# Design review: a minibinder for a Faecalibaculum PNPLA domain-containing protein

The target is a PNPLA domain-containing protein from Faecalibaculum.

Target sequence: MQAAFAAGVLACLQDEHISFDLCYGVSAGAANLVNFLTGDMEASRSFYLDPEARKKVFSFSNFITKGSYVDFDRIYNDSEKLTKALDADSSLTVVATNAFTGDPAYFTKRMLEKHGLEILKASSSLPPACPPHLVGNIPYLDGGIADLVPVKKALEQGADKIVVLSTYPLQEEADLEKFYSAALLFDWKYPGAAKALRENVIRYNEAVALVRQLEAEGKLLSIYADDDHGVQALSRGTAGVQELWDQGYEKGKLVRDFLGADSRHSWWRRLLPFIPPKPPISPIQNDQQS

Starting binder sequence: MKRLFKLYFRHGGKRYAFIYDANTDTLLAFDLDDDDGVISDLTDPAVRRLYDNFKRFAAFVKLYNIDEDVEVVLDDEDI

Structure prediction before any mutation:
Amino acid sequence: MQAAFAAGVLACLQDEHISFDLCYGVSAGAANLVNFLTGDMEASRSFYLDPEARKKVFSFSNFITKGSYVDFDRIYNDSEKLTKALDADSSLTVVATNAFTGDPAYFTKRMLEKHGLEILKASSSLPPACPPHLVGNIPYLDGGIADLVPVKKALEQGADKIVVLSTYPLQEEADLEKFYSAALLFDWKYPGAAKALRENVIRYNEAVALVRQLEAEGKLLSIYADDDHGVQALSRGTAGVQELWDQGYEKGKLVRDFLGADSRHSWWRRLLPFIPPKPPISPIQNDQQS
Amino acid sequence: MKRLFKLYFRHGGKRYAFIYDANTDTLLAFDLDDDDGVISDLTDPAVRRLYDNFKRFAAFVKLYNIDEDVEVVLDDEDI
């Protein structure tokens, strides 16, 4: 639910008619970008603010009977919207993690046309909440495991100005125990996924360092919330979600000044790594229950 | 106290309970029709599949610090 911040930012960008040459979606961020590229950020708003929609999506019964906490068919069910997003002038890349190798997979227009909503489901398949999701015959996990912040990929694709959307400030992570605990769930069946989970904090810290370097050079704008309003990543409730959305919307106004007066021209813009809210494997911890 | 996760279901004429206490990190499986109560093996493939999913659920609760009580009751047709 923390992705409501980034969705609020994108709603502001939609209202200001700001576009990008390159969009990178990871997990929930890919869903928000499909809505952004189709001019339908109201669909994102309705999802985040309607608690009944989330109660059907996040299900303990579904976890037990089907092995997934998230009922992806209730989120990813509009193939026509995905087709419309792929026909936009902006390119969409969806990031997933190969469960056998641990390598990032970057799914572009051709693969998204071939496999459709299954790639979005794969990108959101965060362990242990979700099992690996097949795209073709290859199992994939959440893209944040291998490449949460695809800034290096964006630079390889010629990005010259980058906007990074996250709920929390990108900070170096030192807590390796959470990643090792999650990795033990996959050691036997998916050794690449287990390796990727163990190395996740290293790759994340390298990406944070690159973000800070590009920010100092004036090439990158990092947008994050000042306050999460008590919103948790997989919360079924709505407490604080409206405030988080509104904060995102207000901060979206920073993007126009960063991109300059010709933001209506996409000719010089090769950006948007979109970062979903970190999964709870991230460095940001909830308060203790004691 | 919160952080108790309970699954009750029926299968093959038997009643089962899986219980995870996140406060003590304790996972137990019960045959509710057996006086001994605690299951030492899970030979039924459907029951084993639910147990394996419940173990992953316990890991999910632990890693994400889920702070609620949950009770789920499943019918045979849900299995």

All structures and binding effects described here are computed predictions, and none is an experimental finding.

## Round 1: Y64N

For the Y64N variant, the predicted binding affinity declines. Binder Tyr64, on helix 1, rests against target Leu234 and Pro280, whereas the Asn64 variant cannot be placed reliably on the target. A short, polar amide is probably a poor substitute for an aromatic ring against these nonpolar residues. The starting design remains the running best.

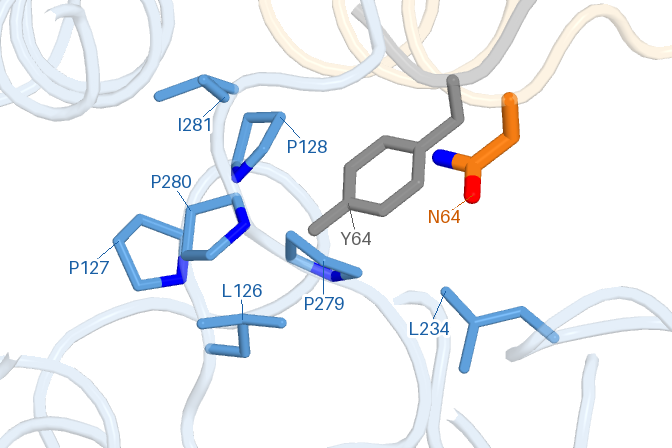
Y64N near target Leu126, Pro127, Leu234 and Pro280, with the old side chain in gray, the new one in orange and target residues in blue. These views use one predicted model apiece and draw its polar contacts as dashes; the text follows the consensus of the predictions, so the two can differ.

## Round 2: H11Y

With H11Y, modelled binding holds steady. Neither histidine nor tyrosine at this position on binder strand 1 makes a lasting contact with the target, which likely explains why the exchange matters so little. The mutation is not kept.

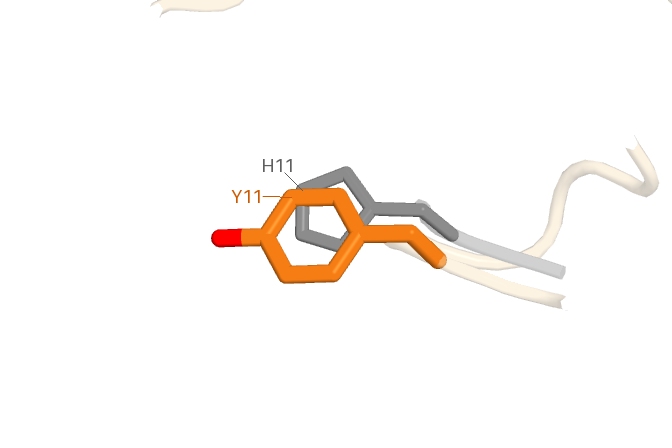
H11Y on the binder, with no target residue close enough to be drawn.

## Round 3: A59L

The prediction flags A59L as a gain in affinity. Binder Ala59, on helix 1, touches target Leu185, while the longer leucine reaches target Pro128, Ser181 and Ala182. Neighboring binder residues also pick up contacts: Phe60 with target Pro128, Leu63 with target Phe179, and Ile66 with target Leu234. The added hydrocarbon appears to fill space that alanine leaves open and to seat this end of the helix more fully. A59L is carried forward in the running best.

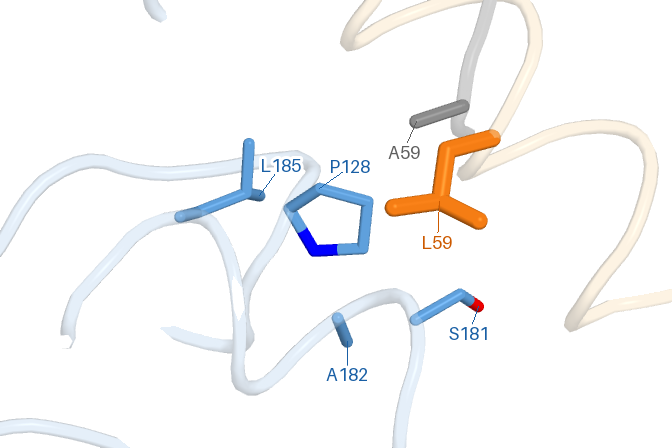
A59L beside target Pro128, Ser181, Ala182 and Leu185.

## Round 4: F57W

One would expect the F57W variant to bind the target more weakly than the running best. Binder Phe57, on helix 1, lies against target Phe60 and Phe63. Tryptophan keeps both partners and adds target Tyr69, but binder Leu59 loses target Ser181 and Ala182, and binder Ile66 loses target Leu234. The larger ring may fit this aromatic cluster only by disturbing the packing farther along the binder. Phe57 stays.

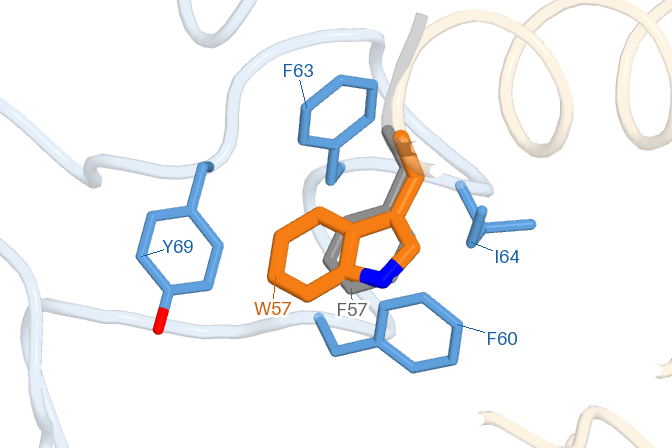
F57W among target Phe60, Phe63, Ile64 and Tyr69.

## Round 5: I66T

Checked in silico, I66T looks like a downgrade. This binder loop position touches target Leu234 with either side chain, and binder Leu7 even gains a contact with target Phe60, so the contacts alone do not explain the decline. One possibility is that the smaller, more polar threonine covers the target leucine less well. The running best keeps Ile66.

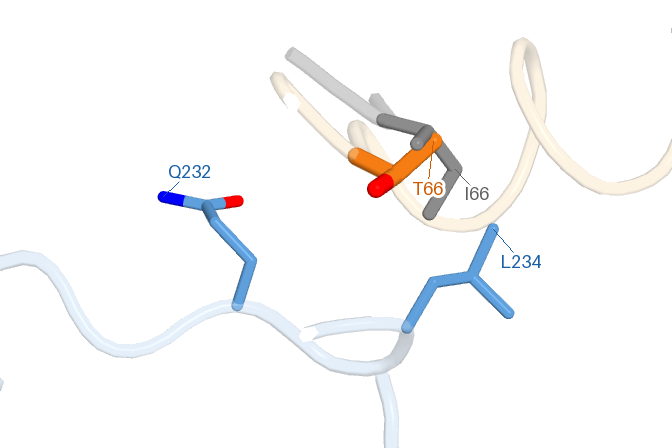
I66T next to target Gln232 and Leu234.

## Round 6: N53I + F60Y

Binding after N53I + F60Y is predicted to be far weaker. Both positions are on helix 1. Binder Asn53 touches target Ile64 and hydrogen-bonds to its backbone, while binder Phe60 sits among target Phe63, Tyr69, Pro128, Ala129 and Leu234. The double variant has no dependable bound arrangement.

Isoleucine cannot form a side-chain hydrogen bond, and tyrosine would bring a hydroxyl into a largely nonpolar pocket. Either could be costly, and this round cannot separate them. Neither mutation is kept.

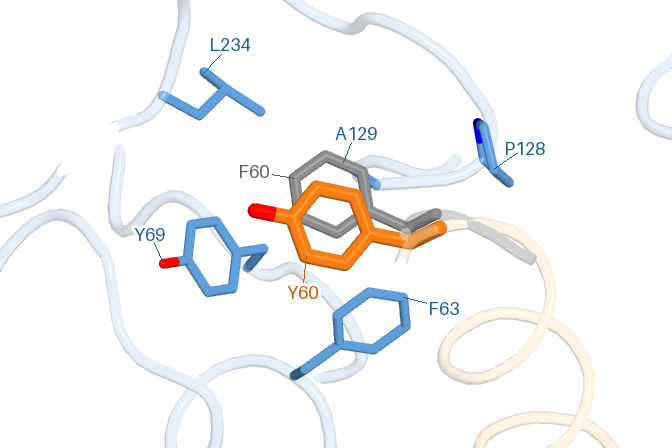
F60Y surrounded by target Phe63, Tyr69, Pro128, Ala129 and Leu234.

## Round 7: F60L

For the F60L variant, the computed affinity declines sharply. With leucine in place of binder Phe60, whose ring fills the pocket between target Phe63, Tyr69, Pro128, Ala129 and Leu234, the binder no longer settles convincingly on the target. Leucine is also hydrophobic, so the pocket seems to need the size and flat shape of the phenyl ring as well. The running best is unchanged.

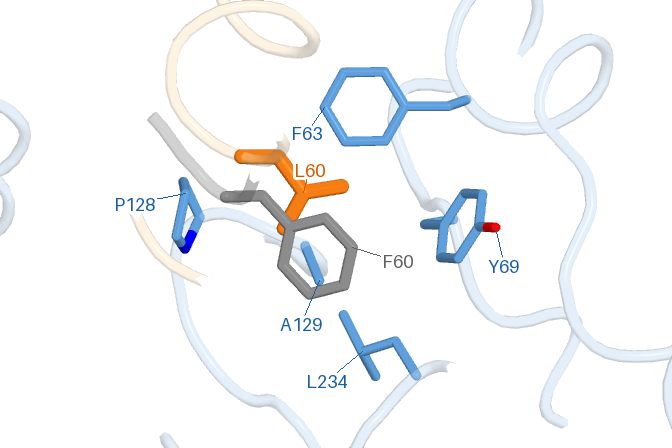
F60L with target Phe63, Tyr69, Pro128, Ala129 and Leu234.

## Round 8: F54W

With F54W, predicted binding stays about level. Binder Phe54, on helix 1, meets target Phe60 and Ile64, and tryptophan retains only Ile64. Binder Phe57 gains target Ile64, while binder Phe60, Leu63 and Ile66 lose target Pro128, Phe179 and Leu234, respectively. These are the neighboring contacts that appear in round 3, and losing them at no clear cost suggests they are not decisive in themselves. F54W is not adopted.

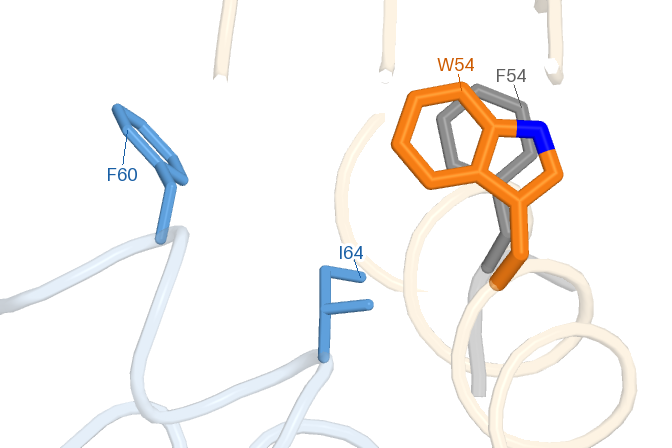
F54W beside target Phe60 and Ile64.

## Round 9: K6E

The affinity prediction for K6E comes back flat. Binder Lys6, on strand 1, only grazes target Phe60, and glutamate does the same. Neither has a charged partner on the target, which is probably why reversing the charge has so little effect. The running best keeps Lys6.

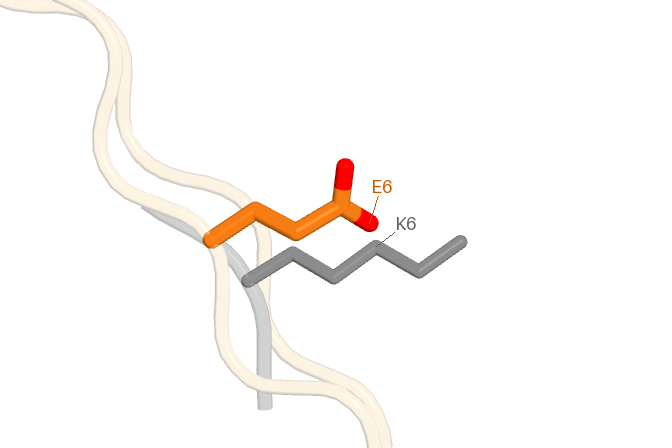
K6E on the binder, with no target residue near enough to appear.

## Round 10: F54I + L63V

Compared with the running best, one would expect F54I + L63V to bind more weakly. Binder Ile54 preserves the contacts of Phe54 with target Phe60 and Ile64. Farther along helix 1, binder Leu63 spans target Pro128 and Phe179, but valine reaches only Pro128. Binder Ile66 also loses target Leu234, although binder Tyr64 now meets that residue and binder Arg56 leans on target Gly67.

The shorter valine is a plausible cause, but both new side chains are beta-branched and less suited to a helix, and neither is tested alone. The pair is dropped.

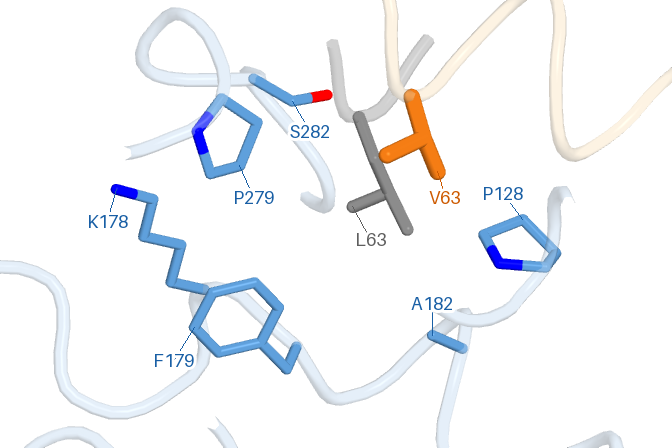
L63V near target Pro128, Lys178, Phe179 and Ala182.

## Round 11: F57W + Y64N

In silico, F57W + Y64N looks like a large downgrade. In the running best, binder Phe57 contacts target Phe60 and Phe63, while binder Tyr64 lies against target Leu126 and hydrogen-bonds to the backbone of target Pro127. The double variant yields no trustworthy complex. Each mutation is unfavorable alone, in rounds 4 and 1, and there is no sign that shrinking one side chain makes up for enlarging the other. Neither is kept.

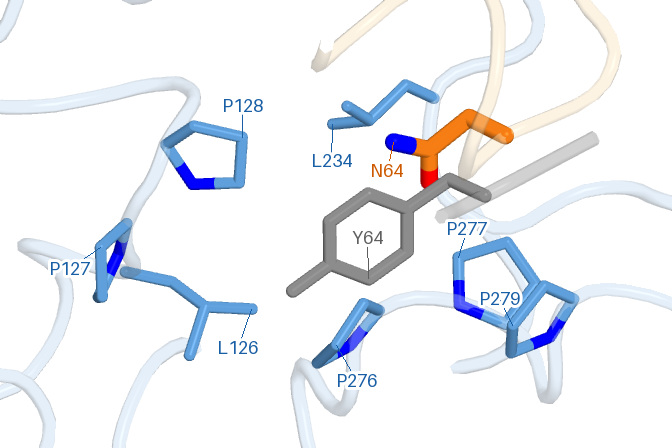
Y64N near target Leu126, Pro127, Pro128 and Leu234.

## Round 12: K6E + L63I

Modelled binding after K6E + L63I is weaker. Binder position 6 gives up its glancing contact with target Phe60, and binder Ile63 holds target Pro128 but loses Phe179. Since K6E alone is about neutral, L63I is the likelier cause. Isoleucine is the same size as leucine yet loses the same contact as valine, which points to branching close to the backbone as the problem. The running best stands.

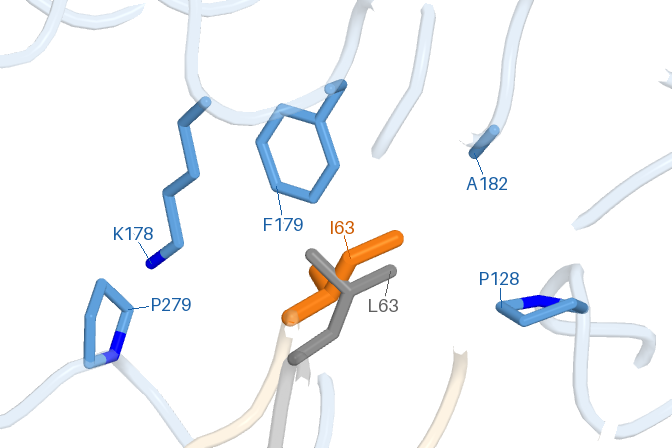
L63I near target Pro128, Lys178, Phe179 and Ala182.

## Round 13: L7V

For the L7V variant, the predicted binding affinity improves greatly. Binder Leu7, on strand 1, touches target Ile64, and valine touches both Ile64 and target Phe60. Beta-branched residues generally suit strands, and the compact side chain may let the sheet fit more snugly against this hydrophobic patch. The added contact is unlikely to be the whole explanation, since Leu7 also makes it in round 5. L7V joins A59L in the running best.

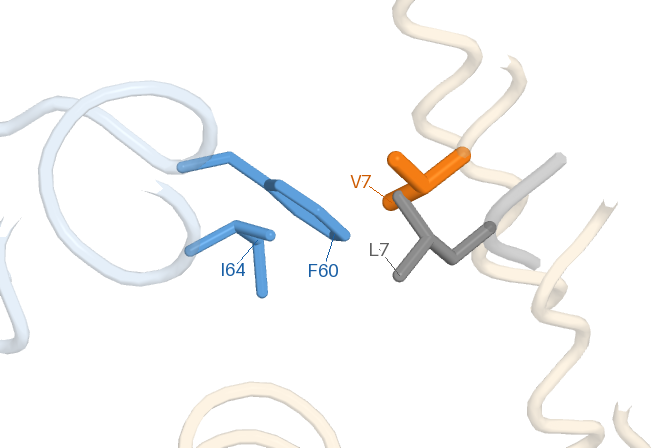
L7V facing target Phe60 and Ile64.

## Round 14: L27I + V70E

With L27I + V70E, computed binding improves. Binder position 27, on strand 3, has no persistent target contact before or after. On strand 4, binder Glu70 keeps the contact that valine makes with target Phe60 and adds a salt bridge to target Arg236. Binder Phe57 also gains target Tyr69.

Glutamate seems well matched here, with a hydrocarbon stem for the ring and a carboxylate for the arginine. The salt bridge is the most visible explanation, but an effect of Ile27 on the binder's fold cannot be excluded. Both mutations enter the running best.

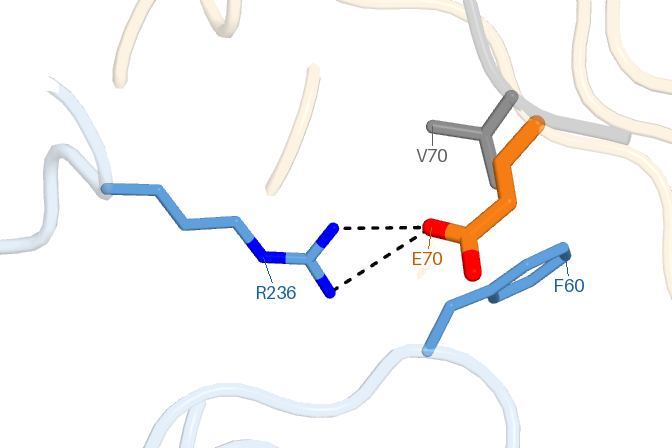
V70E with target Phe60 and Arg236.

## Round 15: D78T

D78T registers as flat in predicted affinity. Binder Asp78, in the C-terminal loop, rests on target Thr65, which the new threonine only brushes. This contact appears to contribute little, and the running best keeps Asp78.

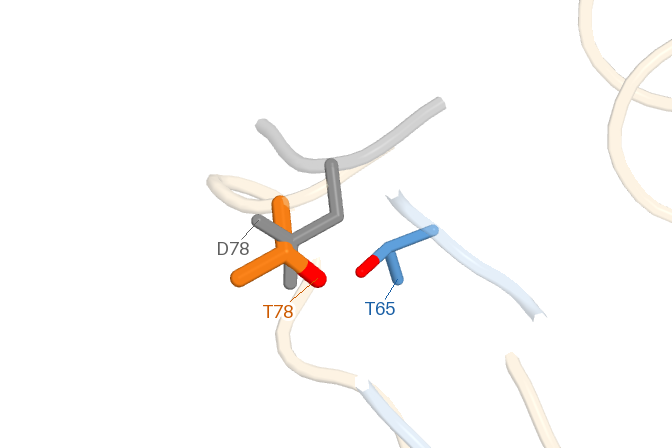
D78T next to target Thr65.

## Round 16: N53D + R56Y

One would expect N53D + R56Y to bind far more weakly than the running best. Binder Asn53 hydrogen-bonds to the backbone of target Ile64. One helical turn away, binder Arg56 bonds to the backbone of target Gly67 and Pro128 and lies along target Phe63, Pro128 and Leu185.

In the variant, the binder shifts. Its Asp53 forms a salt bridge with target Lys189, and its Tyr56 meets target Pro128, Trp188 and Lys189. Binder Arg49 loses its hydrogen bond to the backbone of target Thr65, and binder Leu50 and Phe54 leave target Ile64. New contacts from binder Leu63, Glu68 and Glu70 to target Leu185, Arg236 and Phe60, respectively, do not compensate. The original hydrogen bonds probably hold the helix in register, though each mutation's share of the loss is unknown. Neither is kept.

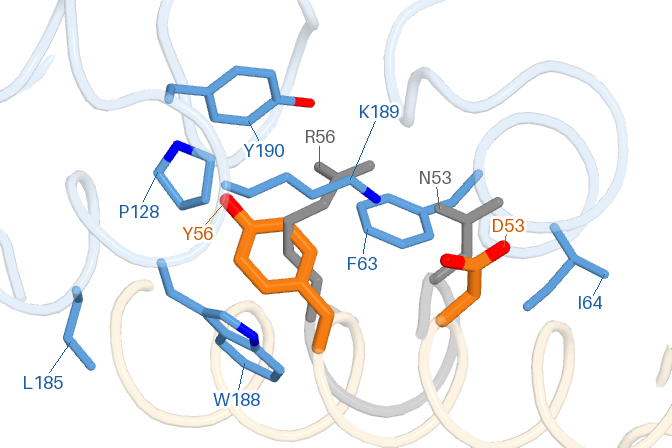
N53D + R56Y with target Phe63, Ile64, Pro128, Leu185, Trp188 and Lys189.

## The resulting design

The best design overall comes from round 14 and carries L7V + L27I + A59L + V70E. It is predicted to bind far better than the starting design, and its interface is modelled with confidence.

Final binder sequence: MKRLFKVYFRHGGKRYAFIYDANTDTILAFDLDDDDGVISDLTDPAVRRLYDNFKRFALFVKLYNIDEDEEVVLDDEDI

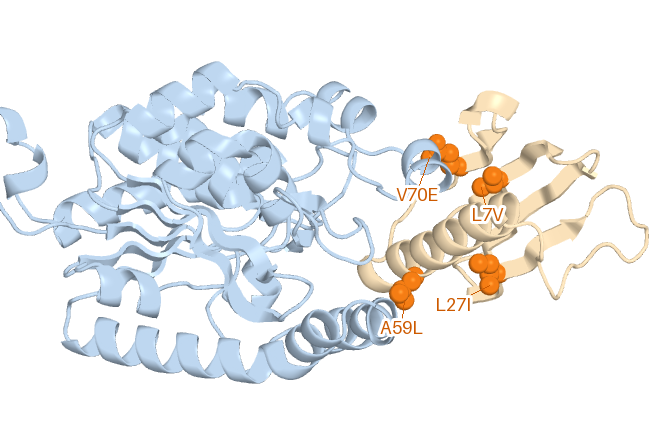
The whole final complex, with the target in pale blue, the binder in pale orange and side chains that differ from the start as orange spheres.

## What this target wants from a binder

The predictions favor close hydrophobic packing over target Phe60, Phe63 and Ile64, supplied by binder Val7, Leu50, Phe54 and Phe57. Fit seems to matter more than bulk: valine does far better than leucine at position 7, while tryptophan brings no gain at 54 and a loss at 57. Around target Pro128, they favor a binder with phenylalanine at 60 and leucines at 59 and 63, with Tyr64 and Ile66 retained nearby.

The favored designs also keep binder Arg49, Asn53 and Arg56, which hydrogen-bond to the target backbone at Thr65, Ile64, Gly67 and Pro128. Acidic side chains appear to suit target Arg236, which pairs with binder Glu68 and Glu70 in the final model, although V70E is tested only alongside L27I.

The predictions argue against leucine at binder position 60, asparagine at 64, threonine at 66 and, probably, beta-branched residues at 63. They also strongly disfavor both pairs that replace Asn53, namely N53I + F60Y and N53D + R56Y. Binder positions 6, 11 and 78 tolerate the mutations tried, with no predicted benefit.